Client: What is the starting design, and how does it sit on its target?
The target is an Hpt domain-containing protein from Spirochaetota: MMLQFWTMNNPAYPFIENLDEVLERLGGNKALLMKLLGKFGTAYRESGAELIRLLREGQREEAYRLVHSIKGVSSNLGIGALYRSAIELEQKMKSGAYDPLLPETVAFCAELDVTLKYL
The binder is a nanobody: QVQLQESGGGLVQPGGSLRLSCAASGRTSGIYSASWFRQAPGKEREFVAVAHVGLDVKFYADSVQGRFTVSRDDAKNTVYLQMNSLKPEDTAVYYCAINVISRGNPNTQYWGQGTQVTVSA

Computed backbone of the complex, before any changes:
Amino acid sequence: MMLQFWTMNNPAYPFIENLDEVLERLGGNKALLMKLLGKFGTAYRESGAELIRLLREGQREEAYRLVHSIKGVSSNLGIGALYRSAIELEQKMKSGAYDPLLPETVAFCAELDVTLKYL
Amino acid sequence: QVQLQESGGGLVQPGGSLRLSCAASGRTSGIYSASWFRQAPGKEREFVAVAHVGLDVKFYADSVQGRFTVSRDDAKNTVYLQMNSLKPEDTAVYYCAINVISRGNPNTQYWGQGTQVTVSA
Repeated sequence: MMLQFWTMNNPAYPFIENLDEVLERLGGNKALLMKLLGKFGTAYRESGAELIRLLREGQREEAYRLVHSIKGVSSNLGIGALYRSAIELEQKMKSGAYDPLLPETVAFCAELDVTLKYL
Repeated sequence: QVQLQESGGGLVQPGGSLRLSCAASGRTSGIYSASWFRQAPGKEREFVAVAHVGLDVKFYADSVQGRFTVSRDDAKNTVYLQMNSLKPEDTAVYYCAINVISRGNPNTQYWGQGTQVTVSA
């Protein structure tokens, strides 16, 4: 999957902002970046659905931890749109808003879906 | 806001082993990766190993693959680098670096002061 972007010589990571800075944090290791993106894809493939389920079931702590985890990894890998949506949703959760229909929840899940389609 | 303290360096004979430690203190929630770098005299600093906490990935430079092992003790906020089968070319100052996500700062990298490893007969 990821190799198709590389071999076509297209921007391989249109969802990553400031790729040079991301690579610098990883010691310049493109292979490490590819491995981390692959792990991101497998680790979070079902997380949009999982978040909605957790919110419907009232499992607030678990829902918060899932969003918080994705926020950190997306920031570390430079996945800026997803990171910003995670910040907005996390702020709503901290204020007590745990709702699968909240605009911030919908936006977060949409950005996660966009990111996952490249992976 | 985060301080890193490396330890465990020293003088060792070729073929020997050392374990480096990197203890993190201060505001340590939000650590997403911990890395080891090294710099030999007259050379550029180079990547050695990383433990990526967020995605549970360990990765090594080709020159140390199979000889070095990175590990973590989350209860102590400490990262380790076990170095086996040491060679004279492993002689360098070893640095720990961590990446932290904090409020208002999307990603910040902190560095330790370094610890000397010397491999000499």

Consultant: It lies across a mostly helical surface. Binder CDR2 covers the target's L32, L36, K39 and V73, while CDR1 and CDR3 reach the target's G72, S75, Y83 and R25. Numbering is sequential along each chain, not an antibody scheme. Every structure and binding outcome here is a computed prediction, not a measurement.

Client: Take L55T+V57I in CDR2. L55 rests against the target's L36, K39, F40 and V73, and V57 against its K35, L36 and K39.

Consultant: Predicted affinity is far lower, and the mutant has no reliable placement. Threonine may be too short and polar for that largely hydrophobic patch, though either edit could be responsible.

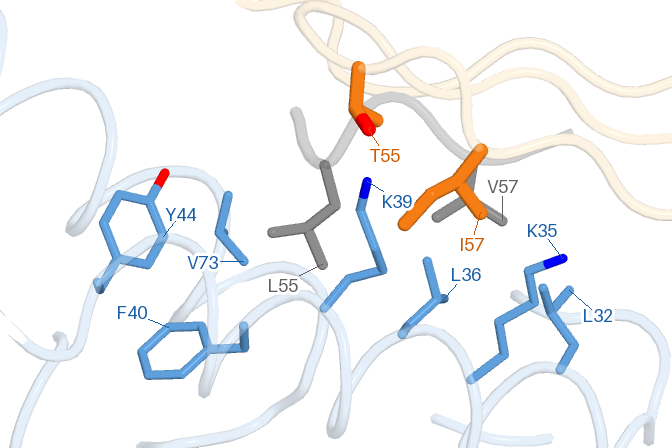
L55T+V57I overlaid on the earlier pose near target L36, K39 and V73, with old side chains gray, new ones orange and target residues blue. Throughout, dashed lines are the polar contacts of just the one model drawn; only those that persist from model to model count as bonds in the text.

Client: What about L55T+V57Q+I101L? It adds a change at CDR3's I101, which lies on the target's G72 and S75.

Consultant: It comes out far behind in the prediction, again without a dependable pose. The shared L55T is a suspect, but nothing isolates it.

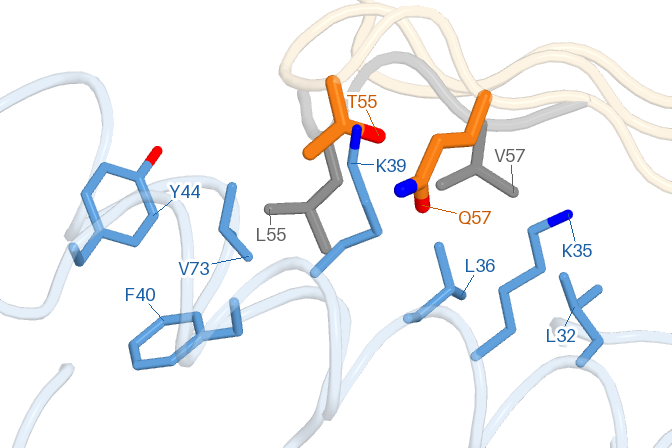
L55T and V57Q overlaid on the earlier pose near target K35, L36 and K39.

Client: And Y32F+V50P+I101F? Binder Y32, in CDR1, meets the target's G72, V50 in CDR2 meets the target's L32, and I101 is as before.

Consultant: Predicted affinity falls sharply, and no clear binding arrangement emerges. Proline might distort the strand, or phenylalanine might crowd position 101.

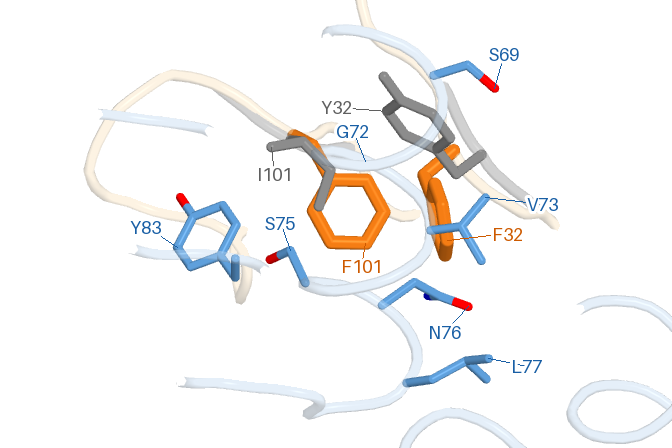
I101F and Y32F overlaid on the earlier pose near target G72, S75 and N76.

Client: How does H52F+N107H fare? H52 in CDR2 touches the target's L36 and hydrogen-bonds to its N76; N107 in CDR3 leans on its R25.

Consultant: It is far behind in the prediction, with an uncertain pose. Both side chains grow, so crowding is plausible.

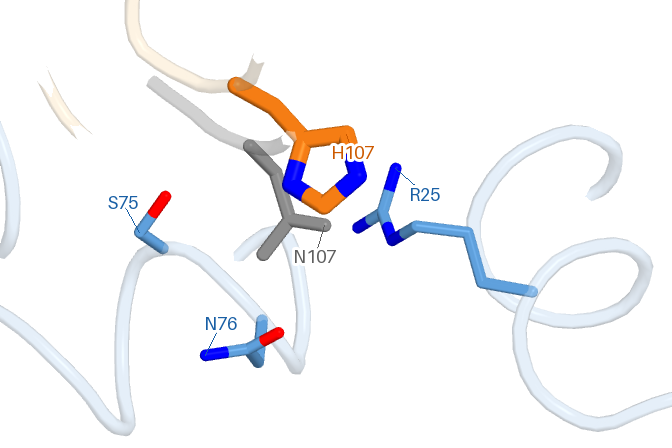
N107H beside target R25, S75 and N76.

Client: What does Y32L do alone, replacing the tyrosine over the target's G72?

Consultant: Predicted affinity is higher, making this the working design. The leucine touches the target's G72 and N76, while binder N107 gains contact with N76 and a backbone hydrogen bond to target S75. A smaller side chain probably lets the loops settle closer to the helix.

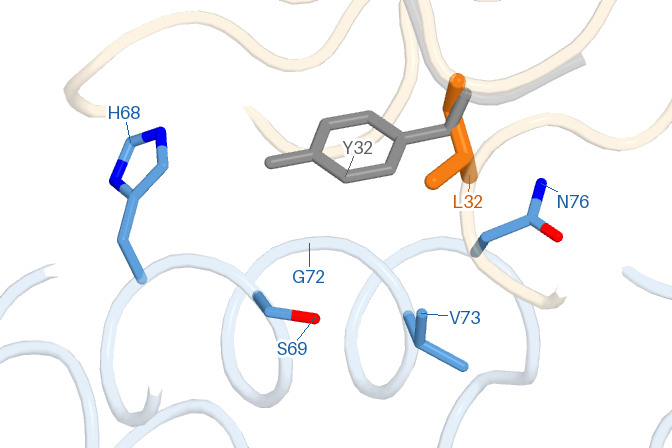
Y32L beside target G72, V73 and N76.

Client: Then L55I? The leucine contacts the target's L36, K39, F40 and V73, and its backbone hydrogen-bonds to K39.

Consultant: The mutant comes out far behind in the prediction and lacks a credible pose. Isoleucine is similarly hydrophobic but branches nearer the backbone, so this site seems to need leucine's particular shape.

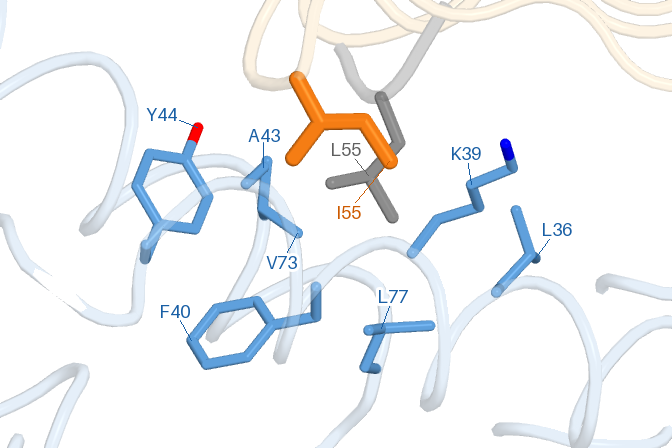
L55I beside target L36, K39, F40 and V73.

Client: What of N107P? The asparagine touches the target's R25 and N76, with that backbone bond to S75.

Consultant: Predicted affinity is lower. Proline contacts all of them, and binder S102 gains a backbone bond to target Y83, but position 107 loses its own hydrogen bond. Packing apparently cannot replace it.

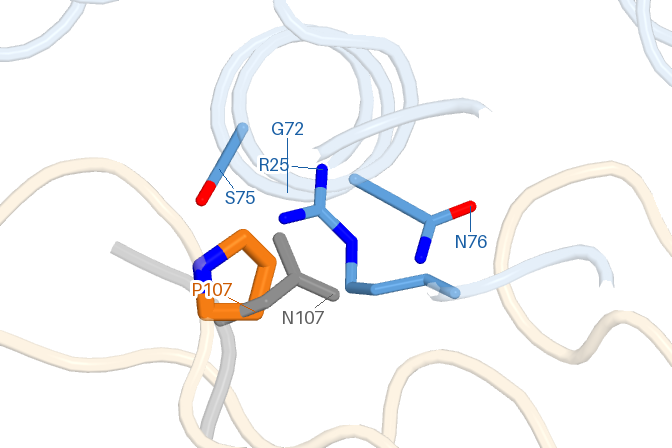
N107P beside target R25, S75 and N76.

Client: Consider R103P+N105D in CDR3. R103 sits near the target's similarly charged K94, and N105 grazes its Y83.

Consultant: Predicted affinity is essentially unchanged, so the working design stays. Neither new residue keeps a steady target contact. Removing the possible repulsion brings no evident gain, suggesting this stretch is peripheral.

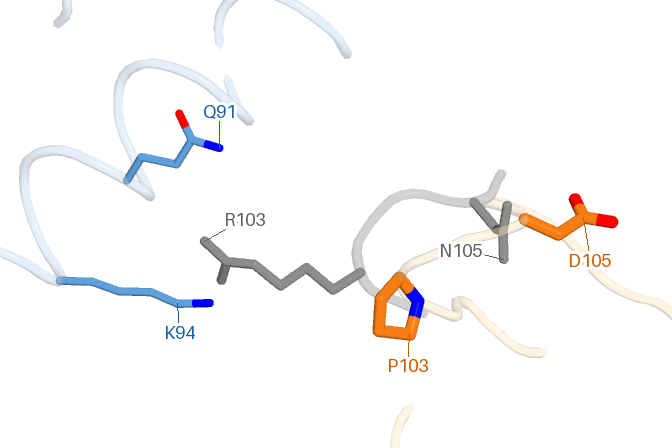
R103P+N105D with target Q91 and K94.

Client: And G30D+V50M? G30 in CDR1 has no consistent contact, while V50 touches the target's L32.

Consultant: This mutant comes out ahead in the prediction and becomes the working design. D30 brushes the target's H68, and M50 reaches its L36. Binder F37, L55 and F59 gain contacts with target L26, Y44 and L36 respectively, while L55 and V57 leave L36 and V57 also leaves target K35. Methionine's flexible hydrophobic chain plausibly suits the leucine cluster, though the edits are not separated.

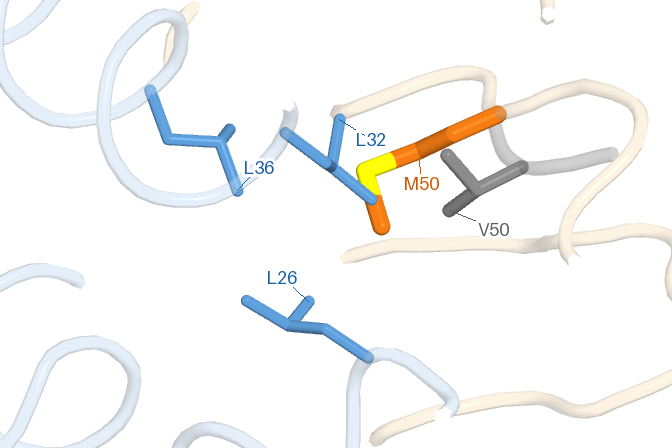
V50M beside target L26, L32 and L36.

Client: What happens with M50N+P106T? M50 lies on the target's L36, and CDR3's P106 lightly touches its S75 and Y83.

Consultant: Predicted affinity is much lower. N50 shifts to the target's L32, and T106 only skims its Y83. Binder N105 gains contacts with target Y83 and I87, but N107 loses a hydrogen bond to target N76. A polar amide among leucines may be costly, as may losing proline's rigidity.

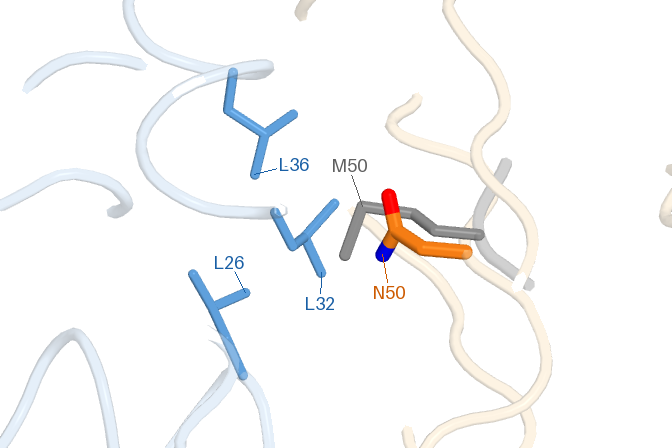
M50N beside target L26, L32 and L36.

Client: How about G54E+N107I? CDR2's G54 skims the target's Y44, S69 and V73; N107 touches its R25 and hydrogen-bonds to its N76.

Consultant: It comes out behind in the prediction. E54 contacts the target's V73 and hydrogen-bonds to its S69, but I107 only packs against R25 and N76, and binder F59 leaves target K39. Losing the hydrogen bond at 107 may again matter, although G54E could contribute.

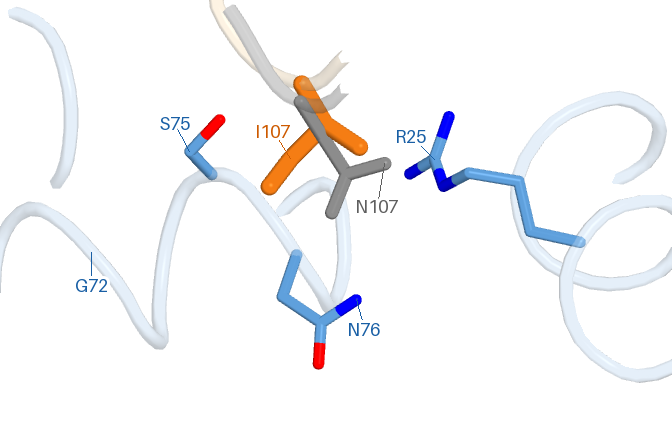
N107I beside target R25, S75 and N76.

Client: And L55F+N99K? L55 now contacts the target's K39, Y44 and V73, and N99 in CDR3 brushes its R25 and N76.

Consultant: Predicted affinity drops steeply, with no trustworthy pose. The ring may not fit leucine's space, and lysine would put positive charge near the target's R25.

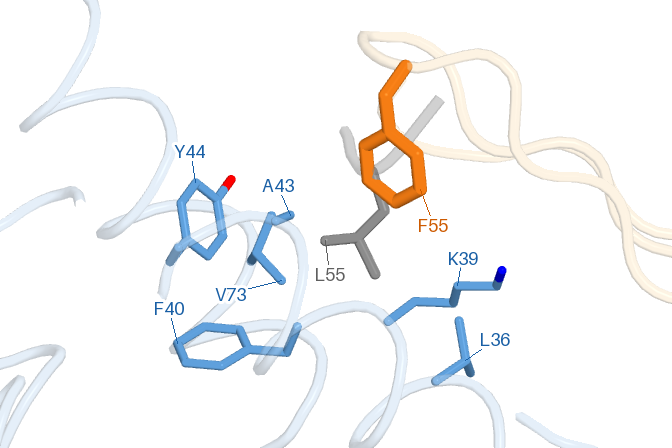
L55F overlaid on the earlier pose near target K39, Y44 and V73.

Client: What does H52V+V57D+N105D give? H52 contacts the target's L36 and V73 and hydrogen-bonds to its N76. V57 touches its K39, and N105 grazes its Y83.

Consultant: Predicted affinity is higher, and all three edits enter the working design. D57 forms a salt bridge with the target's K39, V52 only brushes L36 and N76, and D105 has no steady contact. Binder S33 and the backbone of binder L32 now hydrogen-bond to target N76, although L55 leaves target Y44 and I101 leaves target G72. Charge pairing and room for CDR1 are both plausible explanations, but neither is isolated.

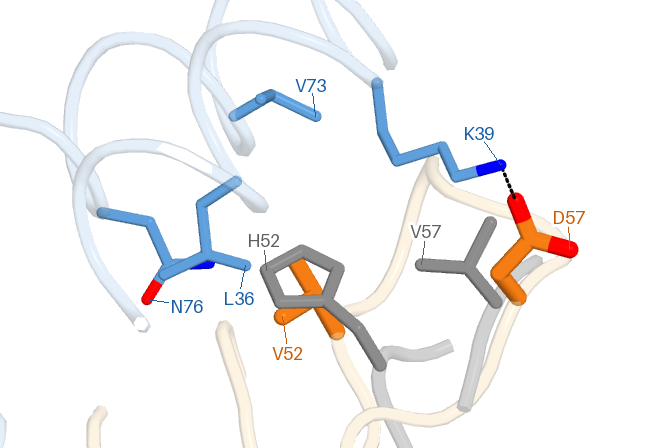
H52V and V57D beside target L36, K39, V73 and N76.

Client: Take T28I+N99E+N107P. T28 in CDR1 has no regular contact, N99 brushes the target's R25 and N76, and N107 touches R25 and bonds to the target's backbone at S75.

Consultant: The mutant falls far behind in the prediction. I28 stays clear, E99 hydrogen-bonds to the target's S75 and N76, and P107 moves to its Y83. Binder L32 loses its hold on target G72, S75 and N76, suggesting that the altered CDR3 displaces CDR1.

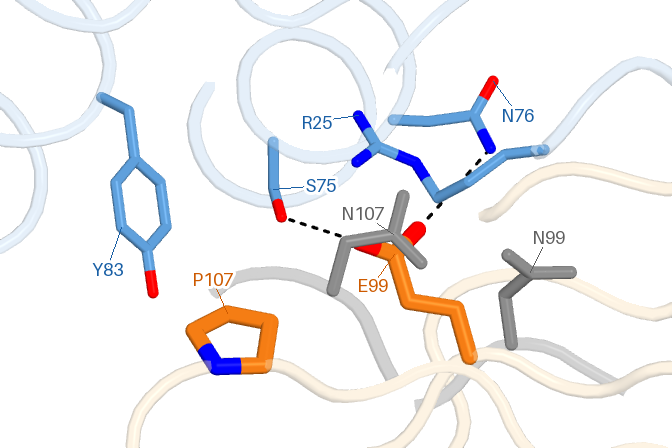
N107P and N99E beside target R25, S75, N76 and Y83.

Client: What about L32I+S33T+V52A? Binder L32 covers the target's G72 and S75, its backbone and S33 both bond to target N76, and V52 skims target L36 and N76.

Consultant: Predicted affinity is far lower. I32 and T33 still touch N76, but neither hydrogen-bonds to it. A52 has no lasting contact, and binder M50 loses target L26. Branching near the backbone may spoil CDR1's fit, and alanine may leave a gap.

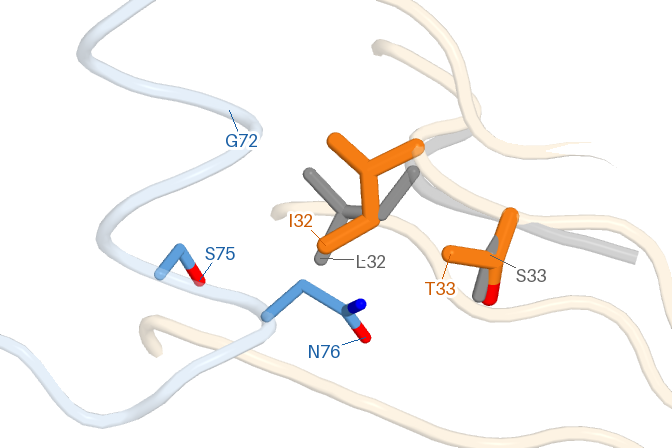
L32I and S33T beside target G72, S75 and N76.

Client: And L32R+V53F+P106H? Binder L32 sits as before, CDR2's V53 grazes the target's V73, and P106 lies on its Y83 with a backbone bond to its S75.

Consultant: It comes out far behind in the prediction. R32 keeps G72 and the backbone bond to N76, F53 still only grazes V73, and H106 just brushes Y83. Binder I101 and D105 gain contacts around Y83, but S33, position 106 and N107 lose their hydrogen bonds. The bulkier side chains probably unseat the loops.

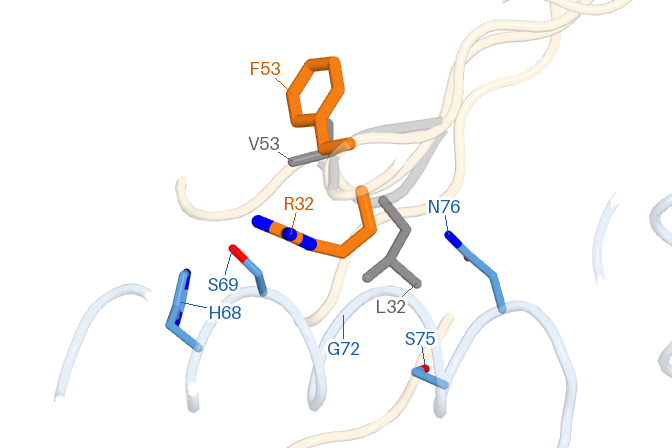
L32R and V53F with target G72, S75 and N76.

Client: What does N99E do by itself, where asparagine lightly touches the target's R25 and N76?

Consultant: Predicted affinity is lower. E99 gains a salt bridge to R25 and a hydrogen bond to N76, and binder N107 adds one to target S75. However, binder L32 and S33 lose their bonds to N76, and P106 loses its bond to S75. The longer side chain seems to disrupt more than it adds.

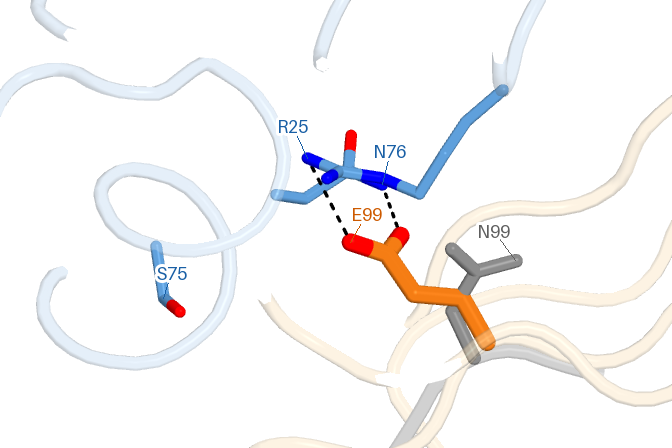
N99E beside target R25, S75 and N76.

Client: Which design is best overall?

Consultant: The working design with G30D+Y32L+V50M+H52V+V57D+N105D. Its predicted affinity is far higher than the start's, and its interface is confidently modelled.
Its sequence is: QVQLQESGGGLVQPGGSLRLSCAASGRTSDILSASWFRQAPGKEREFVAMAVVGLDDKFYADSVQGRFTVSRDDAKNTVYLQMNSLKPEDTAVYYCAINVISRGDPNTQYWGQGTQVTVSA

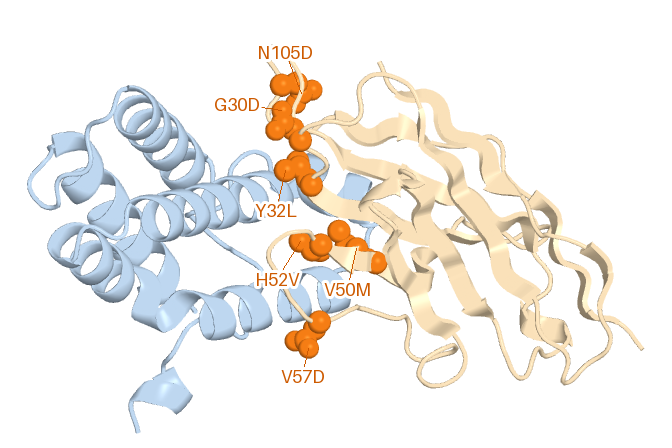
The final complex, with the target pale blue, the binder pale orange and side chains that differ from the start as orange spheres.

Client: So what does this target want from a binder?

Consultant: The predictions favor hydrophobic cover for the target's L26, L32 and L36, supplied by binder M50, F37, F47 and F59. They favor leucine at binder 55, against target K39 and V73, and acidic partners for the target's lysines: binder D57 for K39 and framework D62 for K35.

Around target G72, S75 and N76, they favor compact residues that preserve hydrogen bonds: binder L32, S33, P106 and N107, with valine at 52 nearby. Binder N107 and Q109 also rest on target R25. Only Y32L is isolated as a predicted gain; the other retained edits come in groups.

The predictions argue against replacing binder L55 or N107 and, less directly, against a polar residue at 50 or bulky or beta-branched ones at 32. They also disfavor longer, charged side chains at 99, where even a new salt bridge does not appear to repay the hydrogen bonds lost around it.